The target is a transcriptional regulator of the HxlR family from Actinomycetes.

Target sequence: MTSHATGTRPLPPILNEEECRGFQSAIELVGRRWTGAILLSITRGARRFSEIIRAVDGLSDRLLSQRLKELEAQGLVERTIVPTTPAYSRYTLTTRGIRLMAALHPLAQWGVADNSADT

Starting minibinder sequence: SKKELLERLEKKIDEKHAEFKRRIKEAAAASPKPEAAQLKNIVLVQIKQARDEGKEMVANAIQDGKDAEKVLEGILAEMNEMLRMYLAWFQ

Modelled complex:
């Protein structure tokens, strides 16, 4: 296709098969209940289990433990033992996790714009 | 005194954090990546938390009679590793 119109921009290409799979996987991952809230709490500086549980209203200890294991398995969160007295588990975002949270920023902006009645 | 030691070790952590913060801001400003501003904001939170955790660790070591200077060396090494990893993202 050749452009003959002044100021006309080509439409973005449709998603290829790989991009469609990646989109579906990403949406299924971040759309699970509590996953976004947990990731956001860590993004905002929560590092310990107790800090995450306090940051996410309604989240039970058992469900947080399960979700953290899932996030580790997905390579989004890393668990490290900090050798203090007493020792504790530290949860931080991996490279993949930080990139995901950065990629989600336009979605958060879309959500704010969708609630445009806020002044 | 323990108070003077704590202040000295915390100062070293603060100096590392200031260096870390400056280099991240510079790397983000020079980055061609469209997500650089968001990455910068996320990374700055992470390095602030690393600083605060490091201060807690040296304070605990002093209180417990442990080698706080060795603990500090580990903290600074970890912060340097984080800095190297994060700077690569802006390339």
């Amino acid at each position: 296709m050749t452009s003959h119109a002044t100021g006309t921009r080509p439409l973005p290409p449709i998603l290829n098969e790989e991009e469609c799979r990646g989109f579906q996987s990403a949406i299924e991952l971040v759309g699970r209940r509590w996953t976004g809230a947990i990731l956001l709490s860590i993004t905002r500086g929560a590092r310990r289990f107790s800090e995450i549980i306090r940051a996410v209203d309604g989240l039970s200890d058992r469900l947080l433990s399960q979700r953290l294991k899932e996030l580790e398995a997905q390579g989004l969160v890393e668990r490290t033992i900090v050798p203090t007295t007493p020792a504790y588990s530290r949860y931080t975002l991996t490279t993949r996790g930080i990139r995901l949270m950065a990629a989600l920023h336009p979605l958060a902006q879309w959500g704010v714009a969708d609630n445009s009645a806020d002044t | 005194s323990k108070k003077e030691l704590l202040e000295r070790l915390e100062k070293k952590i603060d100096e590392k954090h200031a260096e870390f913060k400056r280099r991240i801001k510079e790397a983000a400003a020079a980055s061609p990546k469209p997500e650089a501003a968001q990455l910068k904001n996320i990374v700055l939170v992470q390095i602030k938390q690393a600083r605060d955790e490091g201060k807690e660790m040296v304070a605990n070591a002093i209180q417990d009679g442990k080698d706080a200077e060795k603990v500090l060396e580990g903290i600074l090494a970890e912060m340097n590793e984080m800095l190297r990893m994060y700077l690569a993202w802006f390339q």

Every gain, loss and tie described here, like every structure, was estimated by computation rather than measured.

## Design 1: Glu53Asp

We begin in the binder's second helix with Glu53Asp, which was predicted to weaken binding relative to the starting design. Aspartate kept the negative charge on a shorter side chain. Neither version could be placed reliably on the target, so there were no contacts to compare, and the starting design remained the current lead.

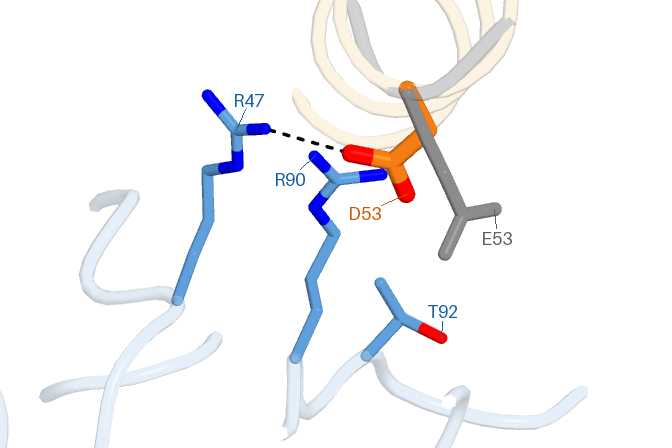
Glu53Asp near target Arg47, Arg90 and Thr92, with the old binder overlaid on the new pose, the old side chain in gray, the new one in orange and target residues in blue. Only one of the repeated predictions is pictured each time, with dashes for its possible hydrogen bonds; only those that persist from model to model count as bonds in the text.

## Design 2: Glu78Lys

Glu78Lys, in the third helix, came out behind in the prediction. This mutation reversed a charge, but with the binding arrangement uncertain before and after, the loss could not be traced to any target residue.

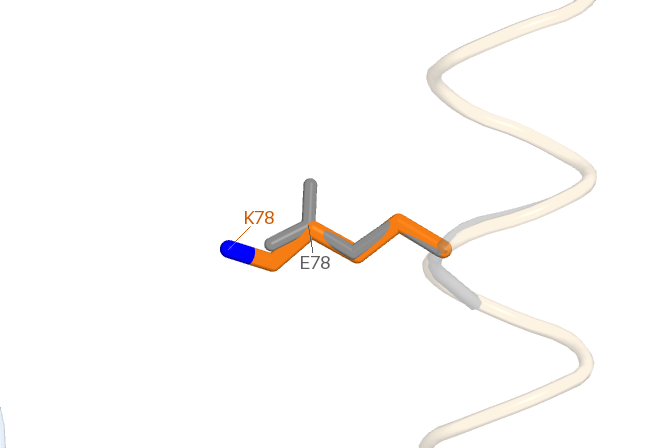
Glu78Lys, with the old binder overlaid on the new pose and no target residue near enough to draw.

## Design 3: Gln46Ile

Back in the second helix, Gln46Ile weakened predicted binding. An amide capable of hydrogen bonding gave way to a branched hydrocarbon. Perhaps the polar group mattered, though there was no dependable pose in which to check.

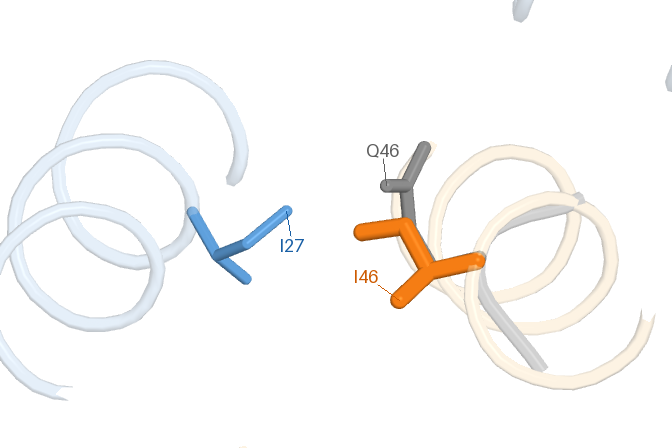
Gln46Ile near target Ile27, with the old binder superimposed on the new pose.

## Design 4: Ala50Tyr

One turn along that helix, Ala50Tyr fell behind the current lead in the prediction. A large aromatic side chain replaced a methyl group. The binder's placement stayed unresolved, so we cannot say whether crowding was responsible.

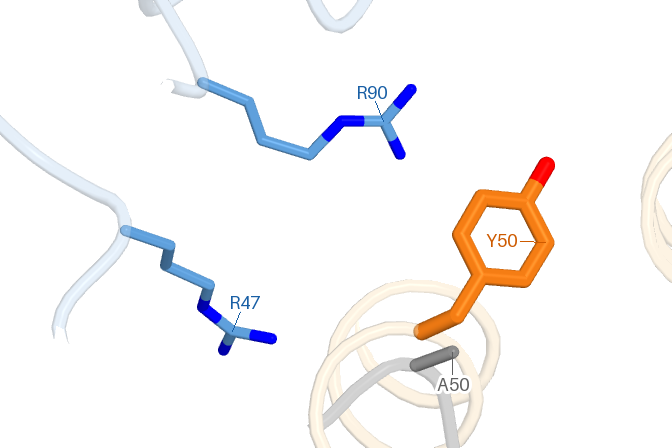
Ala50Tyr with target Arg47 and Arg90.

## Design 5: Val45Thr

The prediction for Val45Thr, also in the second helix, was weaker binding. Threonine kept roughly the shape of valine while exchanging a methyl for a hydroxyl. Again no trustworthy contacts explained the result, and the starting design stayed in front.

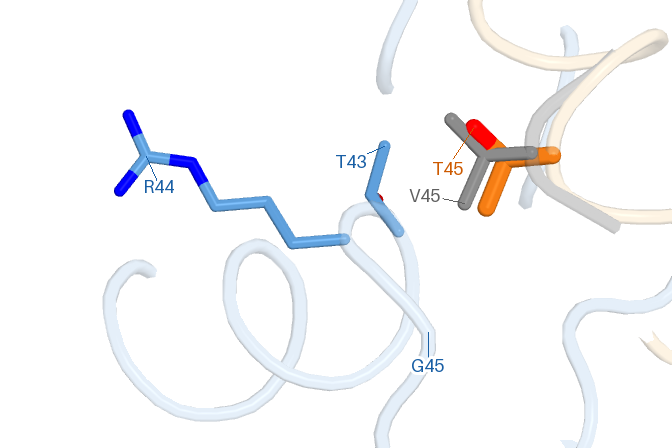
Val45Thr beside target Thr43, Arg44 and Gly45.

## Design 6: Met85Lys

Met85Lys, in the third helix, was predicted to strengthen binding greatly, and this design became the current lead. The binder now had a well-defined position on the target. Notice, though, that its Lys85 made no consistent contact there. Replacing a hydrophobic side chain with a charged one may have favored one arrangement of the helices or discouraged a competing pose, but the contacts did not establish why it helped.

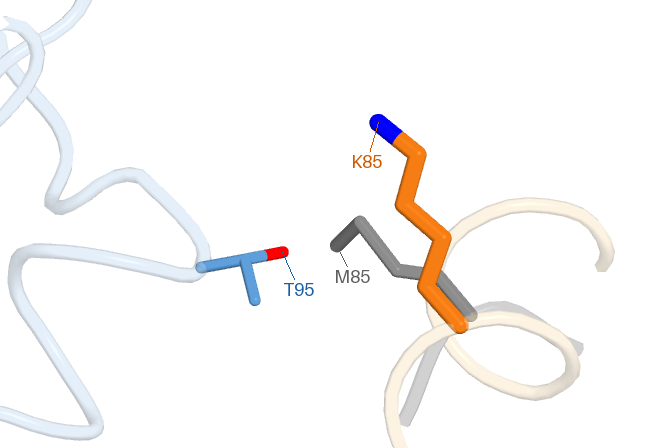
Met85Lys with target Thr95.

## Design 7: Glu53Gly

With Lys85 carried forward, Glu53Gly came out far behind in the prediction. In the current lead, binder Glu53 formed salt bridges with target Arg47 and Arg90, lay against Arg90 and hydrogen-bonded to target Tyr88. Glycine removed the side chain responsible for all of this, and may also have loosened the helix. The binder no longer had a reliable pose.

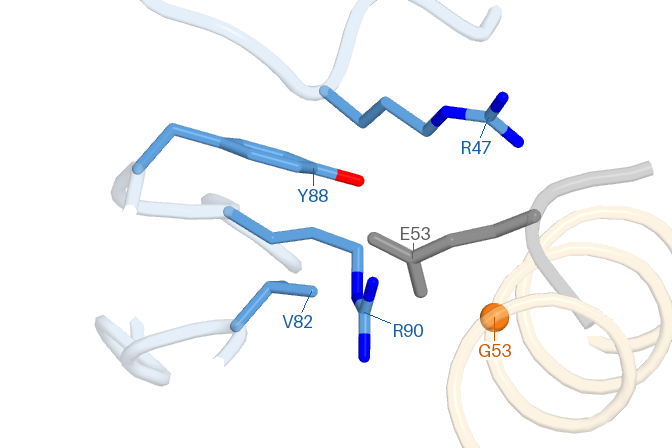
Glu53Gly among target Arg47, Val82, Tyr88 and Arg90.

## Design 8: Phe20Met

Over in the first helix, Phe20Met left predicted binding about the same. Neither the aromatic ring nor the flexible methionine engaged the target consistently, which fit a position with little direct role in binding. The current lead kept Phe20.

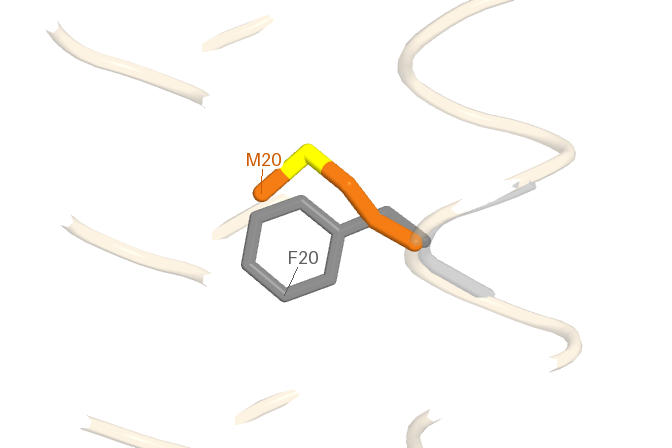
Phe20Met, with no target residue close enough to show.

## Design 9: Glu53Asp

Glu53Asp, now in the presence of Lys85, was predicted to weaken binding sharply. The glutamate had reached target Arg47, Arg90 and Tyr88, whereas the aspartate design could not be positioned with confidence. Since the charge was unchanged, the likely lesson is that side-chain length mattered too.

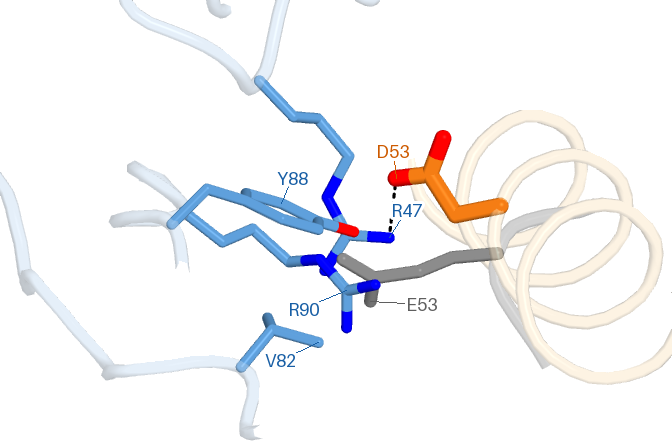
Glu53Asp with target Arg47, Val82, Tyr88 and Arg90.

## Design 10: Ile42Tyr

The prediction put Ile42Tyr, in the binder's second helix, behind the current lead. Isoleucine had nestled against target Thr43, Ile98, Met101 and Ala102, a mostly hydrophobic patch. Tyrosine kept Thr43 and Ile98 but lost Met101 and Ala102, instead touching target Leu93 and hydrogen-bonding to its backbone.

The whole binder shifted. Its Leu39 moved from target Ala102 to Ile98, its Gln38 left target His105, and its Val45 left target Arg44. New contacts, from binder Glu35 to target Arg99 and from binder Gln49 to the backbone of target Gly45, did not compensate. The ring was probably too bulky for the original fit.

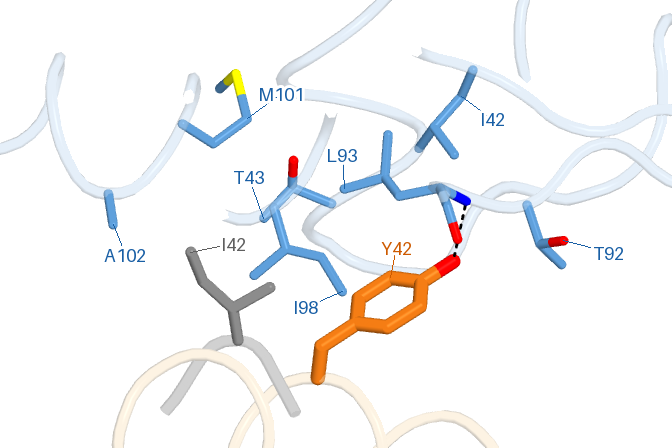
Binder mutation Ile42Tyr among target residues including Thr43, Leu93, Ile98, Met101 and Ala102.

## Design 11: Val45Gln

Val45Gln was predicted to weaken binding. Valine had rested against target Arg44, and glutamine preserved that contact while adding a hydrogen bond to the Arg44 backbone. Farther along the helix, however, binder Asp64 lost its hydrogen bond to target Thr85. The local gain may have come at the expense of the overall fit.

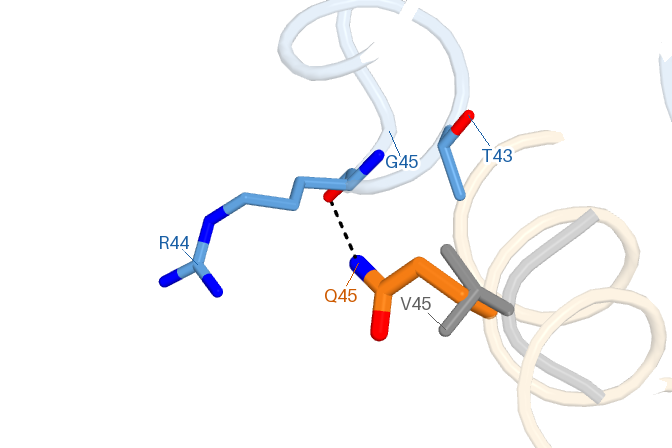
Val45Gln next to target Thr43, Arg44 and Gly45.

## Design 12: Val45Arg

At the same position, Val45Arg came out far behind in the prediction. No dependable pose remained, and a long, positive side chain beside target Arg44 could have brought both repulsion and crowding. Threonine, glutamine and arginine had all fared worse than valine, suggesting a preference for a small nonpolar group.

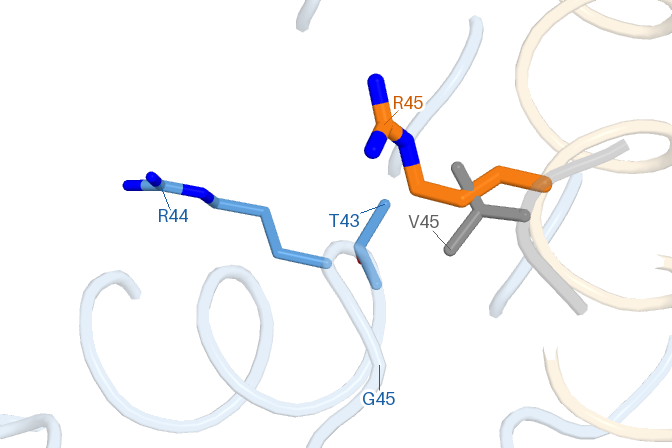
Val45Arg with target Thr43, Arg44 and Gly45.

## Design 13: Asp64His

Asp64His, at the end of the second helix, came out far ahead in the prediction and joined Lys85 in the current lead. Aspartate had hydrogen-bonded to target Thr85. Histidine leaned against that residue instead, and binder Met57 gained contact with target Thr84. A largely neutral ring may have settled against this target loop better than a small charged group, even at the price of a hydrogen bond.

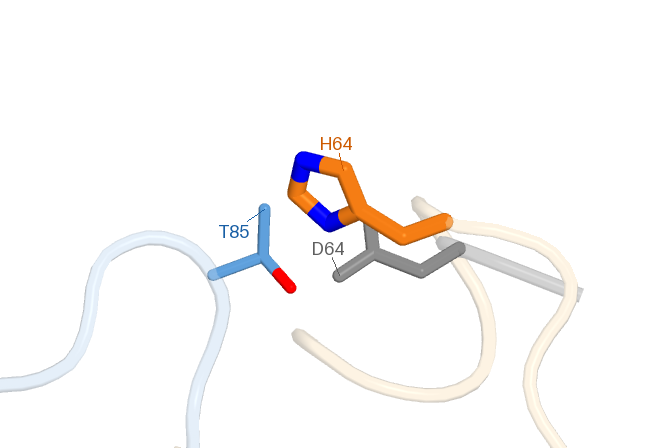
Asp64His beside target Thr85.

## Design 14: Glu53Asp

With His64 in place, Glu53Asp greatly weakened predicted binding. This time we can compare contacts. Aspartate still formed salt bridges with target Arg47 and Arg90, but it lost the hydrogen bond to target Tyr88 and lay against Arg47 instead of Arg90. Binder Met57 also lost target Thr84. Pairing the charges was apparently insufficient without the reach of glutamate.

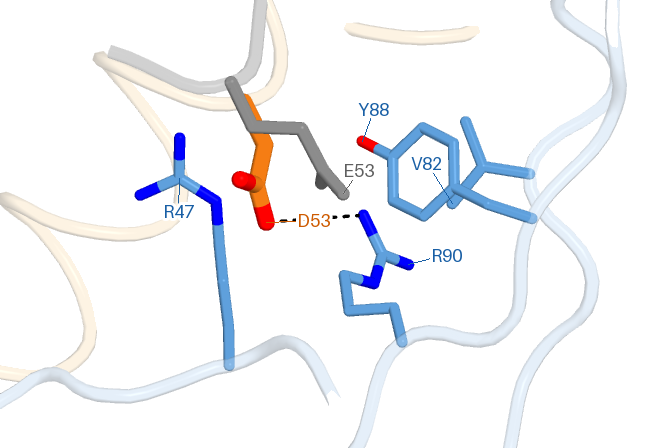
Glu53Asp amid target Arg47, Val82, Tyr88 and Arg90.

## Design 15: Glu53Tyr

Glu53Tyr trailed the current lead by a wide margin in the prediction. The ring contacted target Val82 and Arg90, but the salt bridges and the glutamate's hydrogen bond were gone. Binder Glu56 picked up target Tyr88, and binder Gln49 bonded to the backbone of target Gly45. Meanwhile, binder Gln46 and Asn60 lost hydrogen bonds to the backbones of target Thr43 and Thr85, respectively, and binder Met57 left target Thr84. A bulky neutral residue seemed to disturb contacts along much of the helix.

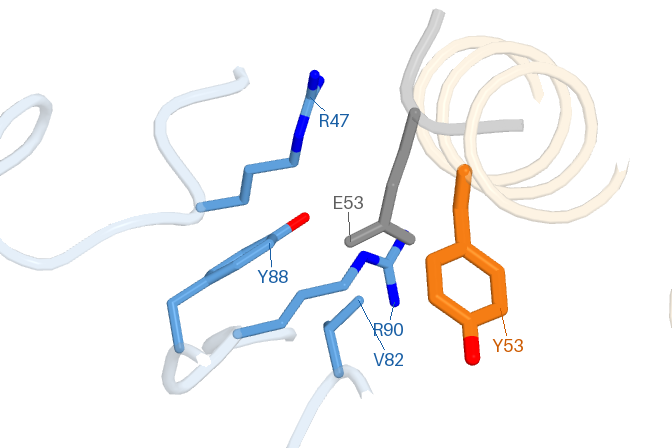
Glu53Tyr with target Arg47, Val82, Tyr88 and Arg90.

## Design 16: Glu53Arg

Reversing the charge with Glu53Arg was predicted to weaken binding severely. Where glutamate had paired with target Arg47 and Arg90, another arginine would be expected to repel them. In keeping with that, the binder's placement became uncertain.

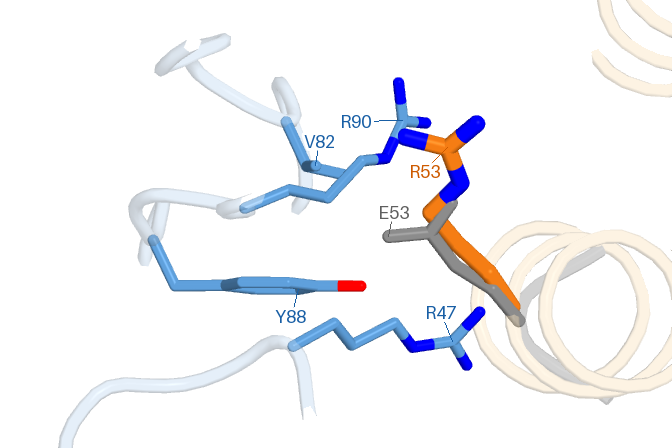
Glu53Arg overlaid on the earlier design's pose, with target Arg47, Val82, Tyr88 and Arg90.

## Design 17: Glu53Gln

Glu53Gln came out behind in the prediction. Glutamine, similar in length but uncharged, stayed against target Arg90 and hydrogen-bonded to target Arg47, while giving up the salt bridges and the bond to target Tyr88. Binder Glu56 engaged Tyr88 instead, and binder Met57 added target Pro83. The loss was milder than with aspartate, tyrosine or arginine on the same lead, suggesting that shape preserved part of the fit while charge still counted. Glu53 stayed.

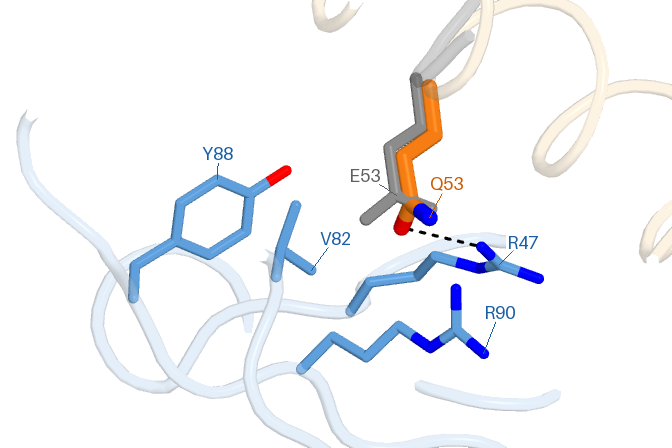
Glu53Gln among target Arg47, Val82, Tyr88 and Arg90.

## Design 18: Trp89Leu

Near the end of the third helix, Trp89Leu was predicted to strengthen binding, and it was carried into the current lead. Tryptophan had contacted target Thr95 and Arg99. Leucine kept both and added target Ile98, which binder Val43 now reached as well. The smaller hydrophobic side chain may have let the binder sit more snugly against this target helix.

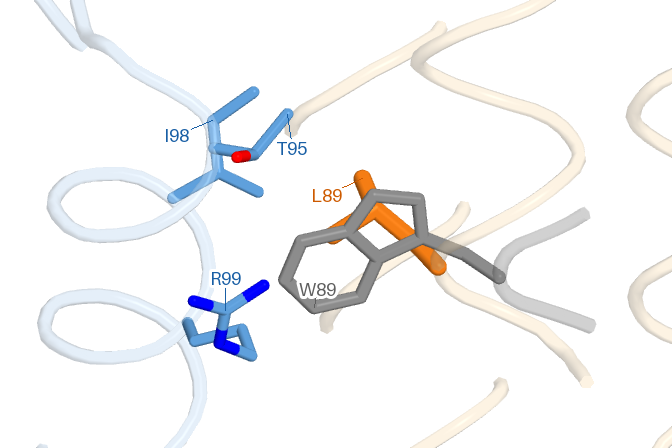
Trp89Leu with target Thr95, Ile98 and Arg99.

## Design 19: Gln49Met

Gln49Met, in the second helix, finished about level with the current lead in the prediction. Both side chains lay against target Gly45 and Arg47, so their similar reach may have mattered more than their polarity. The mutation was not kept.

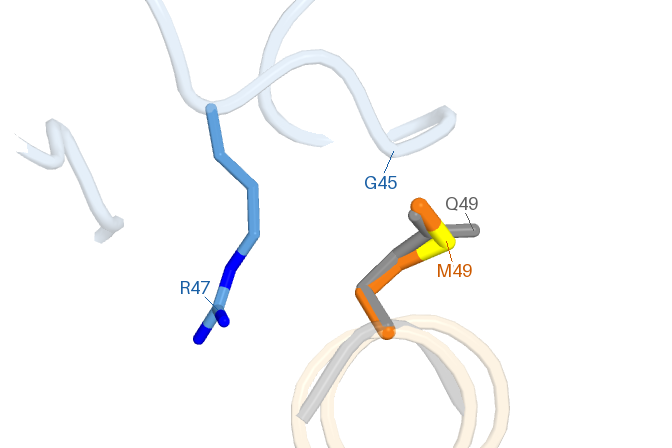
Gln49Met beside target Gly45 and Arg47.

## The overall best design

The best design combined Met85Lys, Asp64His and Trp89Leu. It came out far ahead of the start in the prediction, with a confidently modelled interface.

Its sequence: SKKELLERLEKKIDEKHAEFKRRIKEAAAASPKPEAAQLKNIVLVQIKQARDEGKEMVANAIQHGKDAEKVLEGILAEMNEMLRKYLALFQ

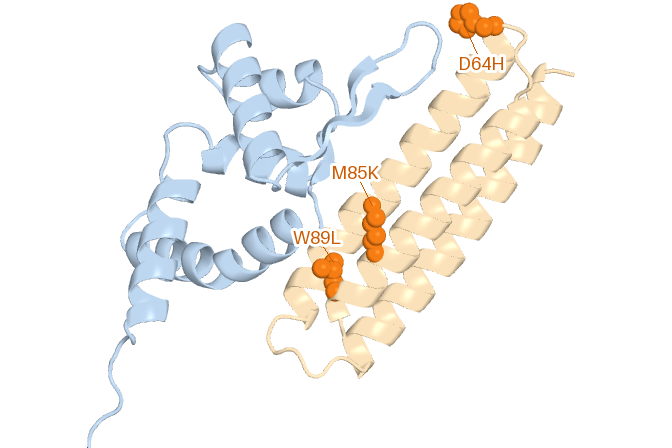
The whole final complex, with the target in pale blue, the binder in pale orange and the side chains from Met85Lys, Asp64His and Trp89Leu as orange spheres.

So what did this target want from a binder? The predictions favored an interface carried mainly by the binder's second helix, centered on a glutamate at position 53 with the charge and reach to meet target Arg47, Arg90 and Tyr88. Removing, shortening, neutralizing or reversing that charged side chain was always unfavorable.

They also favored moderately sized hydrophobic residues: binder Ile42 against target Thr43, Ile98, Met101 and Ala102, binder Leu89 against target Thr95, Ile98 and Arg99, and binder Val45 beside target Arg44. Along the target stretch from Val82 to Thr85, binder Met57, Asn60, His64 and Lys66 supplied packing and hydrogen bonds, with histidine much preferred to aspartate at 64. Lysine was strongly favored over methionine at binder position 85, apparently for an indirect reason.

In the final model, binder Gln46 bonded to the backbone of target Thr43, while binder Glu56 and Glu78 paired with target Arg48 and Arg90, respectively. Binder positions 20 and 49 tolerated methionine. The predictions argued against large aromatics at binder positions 42 and 89 and polar or positive residues at 45. They also disfavored isoleucine at 46, tyrosine at 50 and lysine at 78, although those were tried only while the binder's placement was uncertain.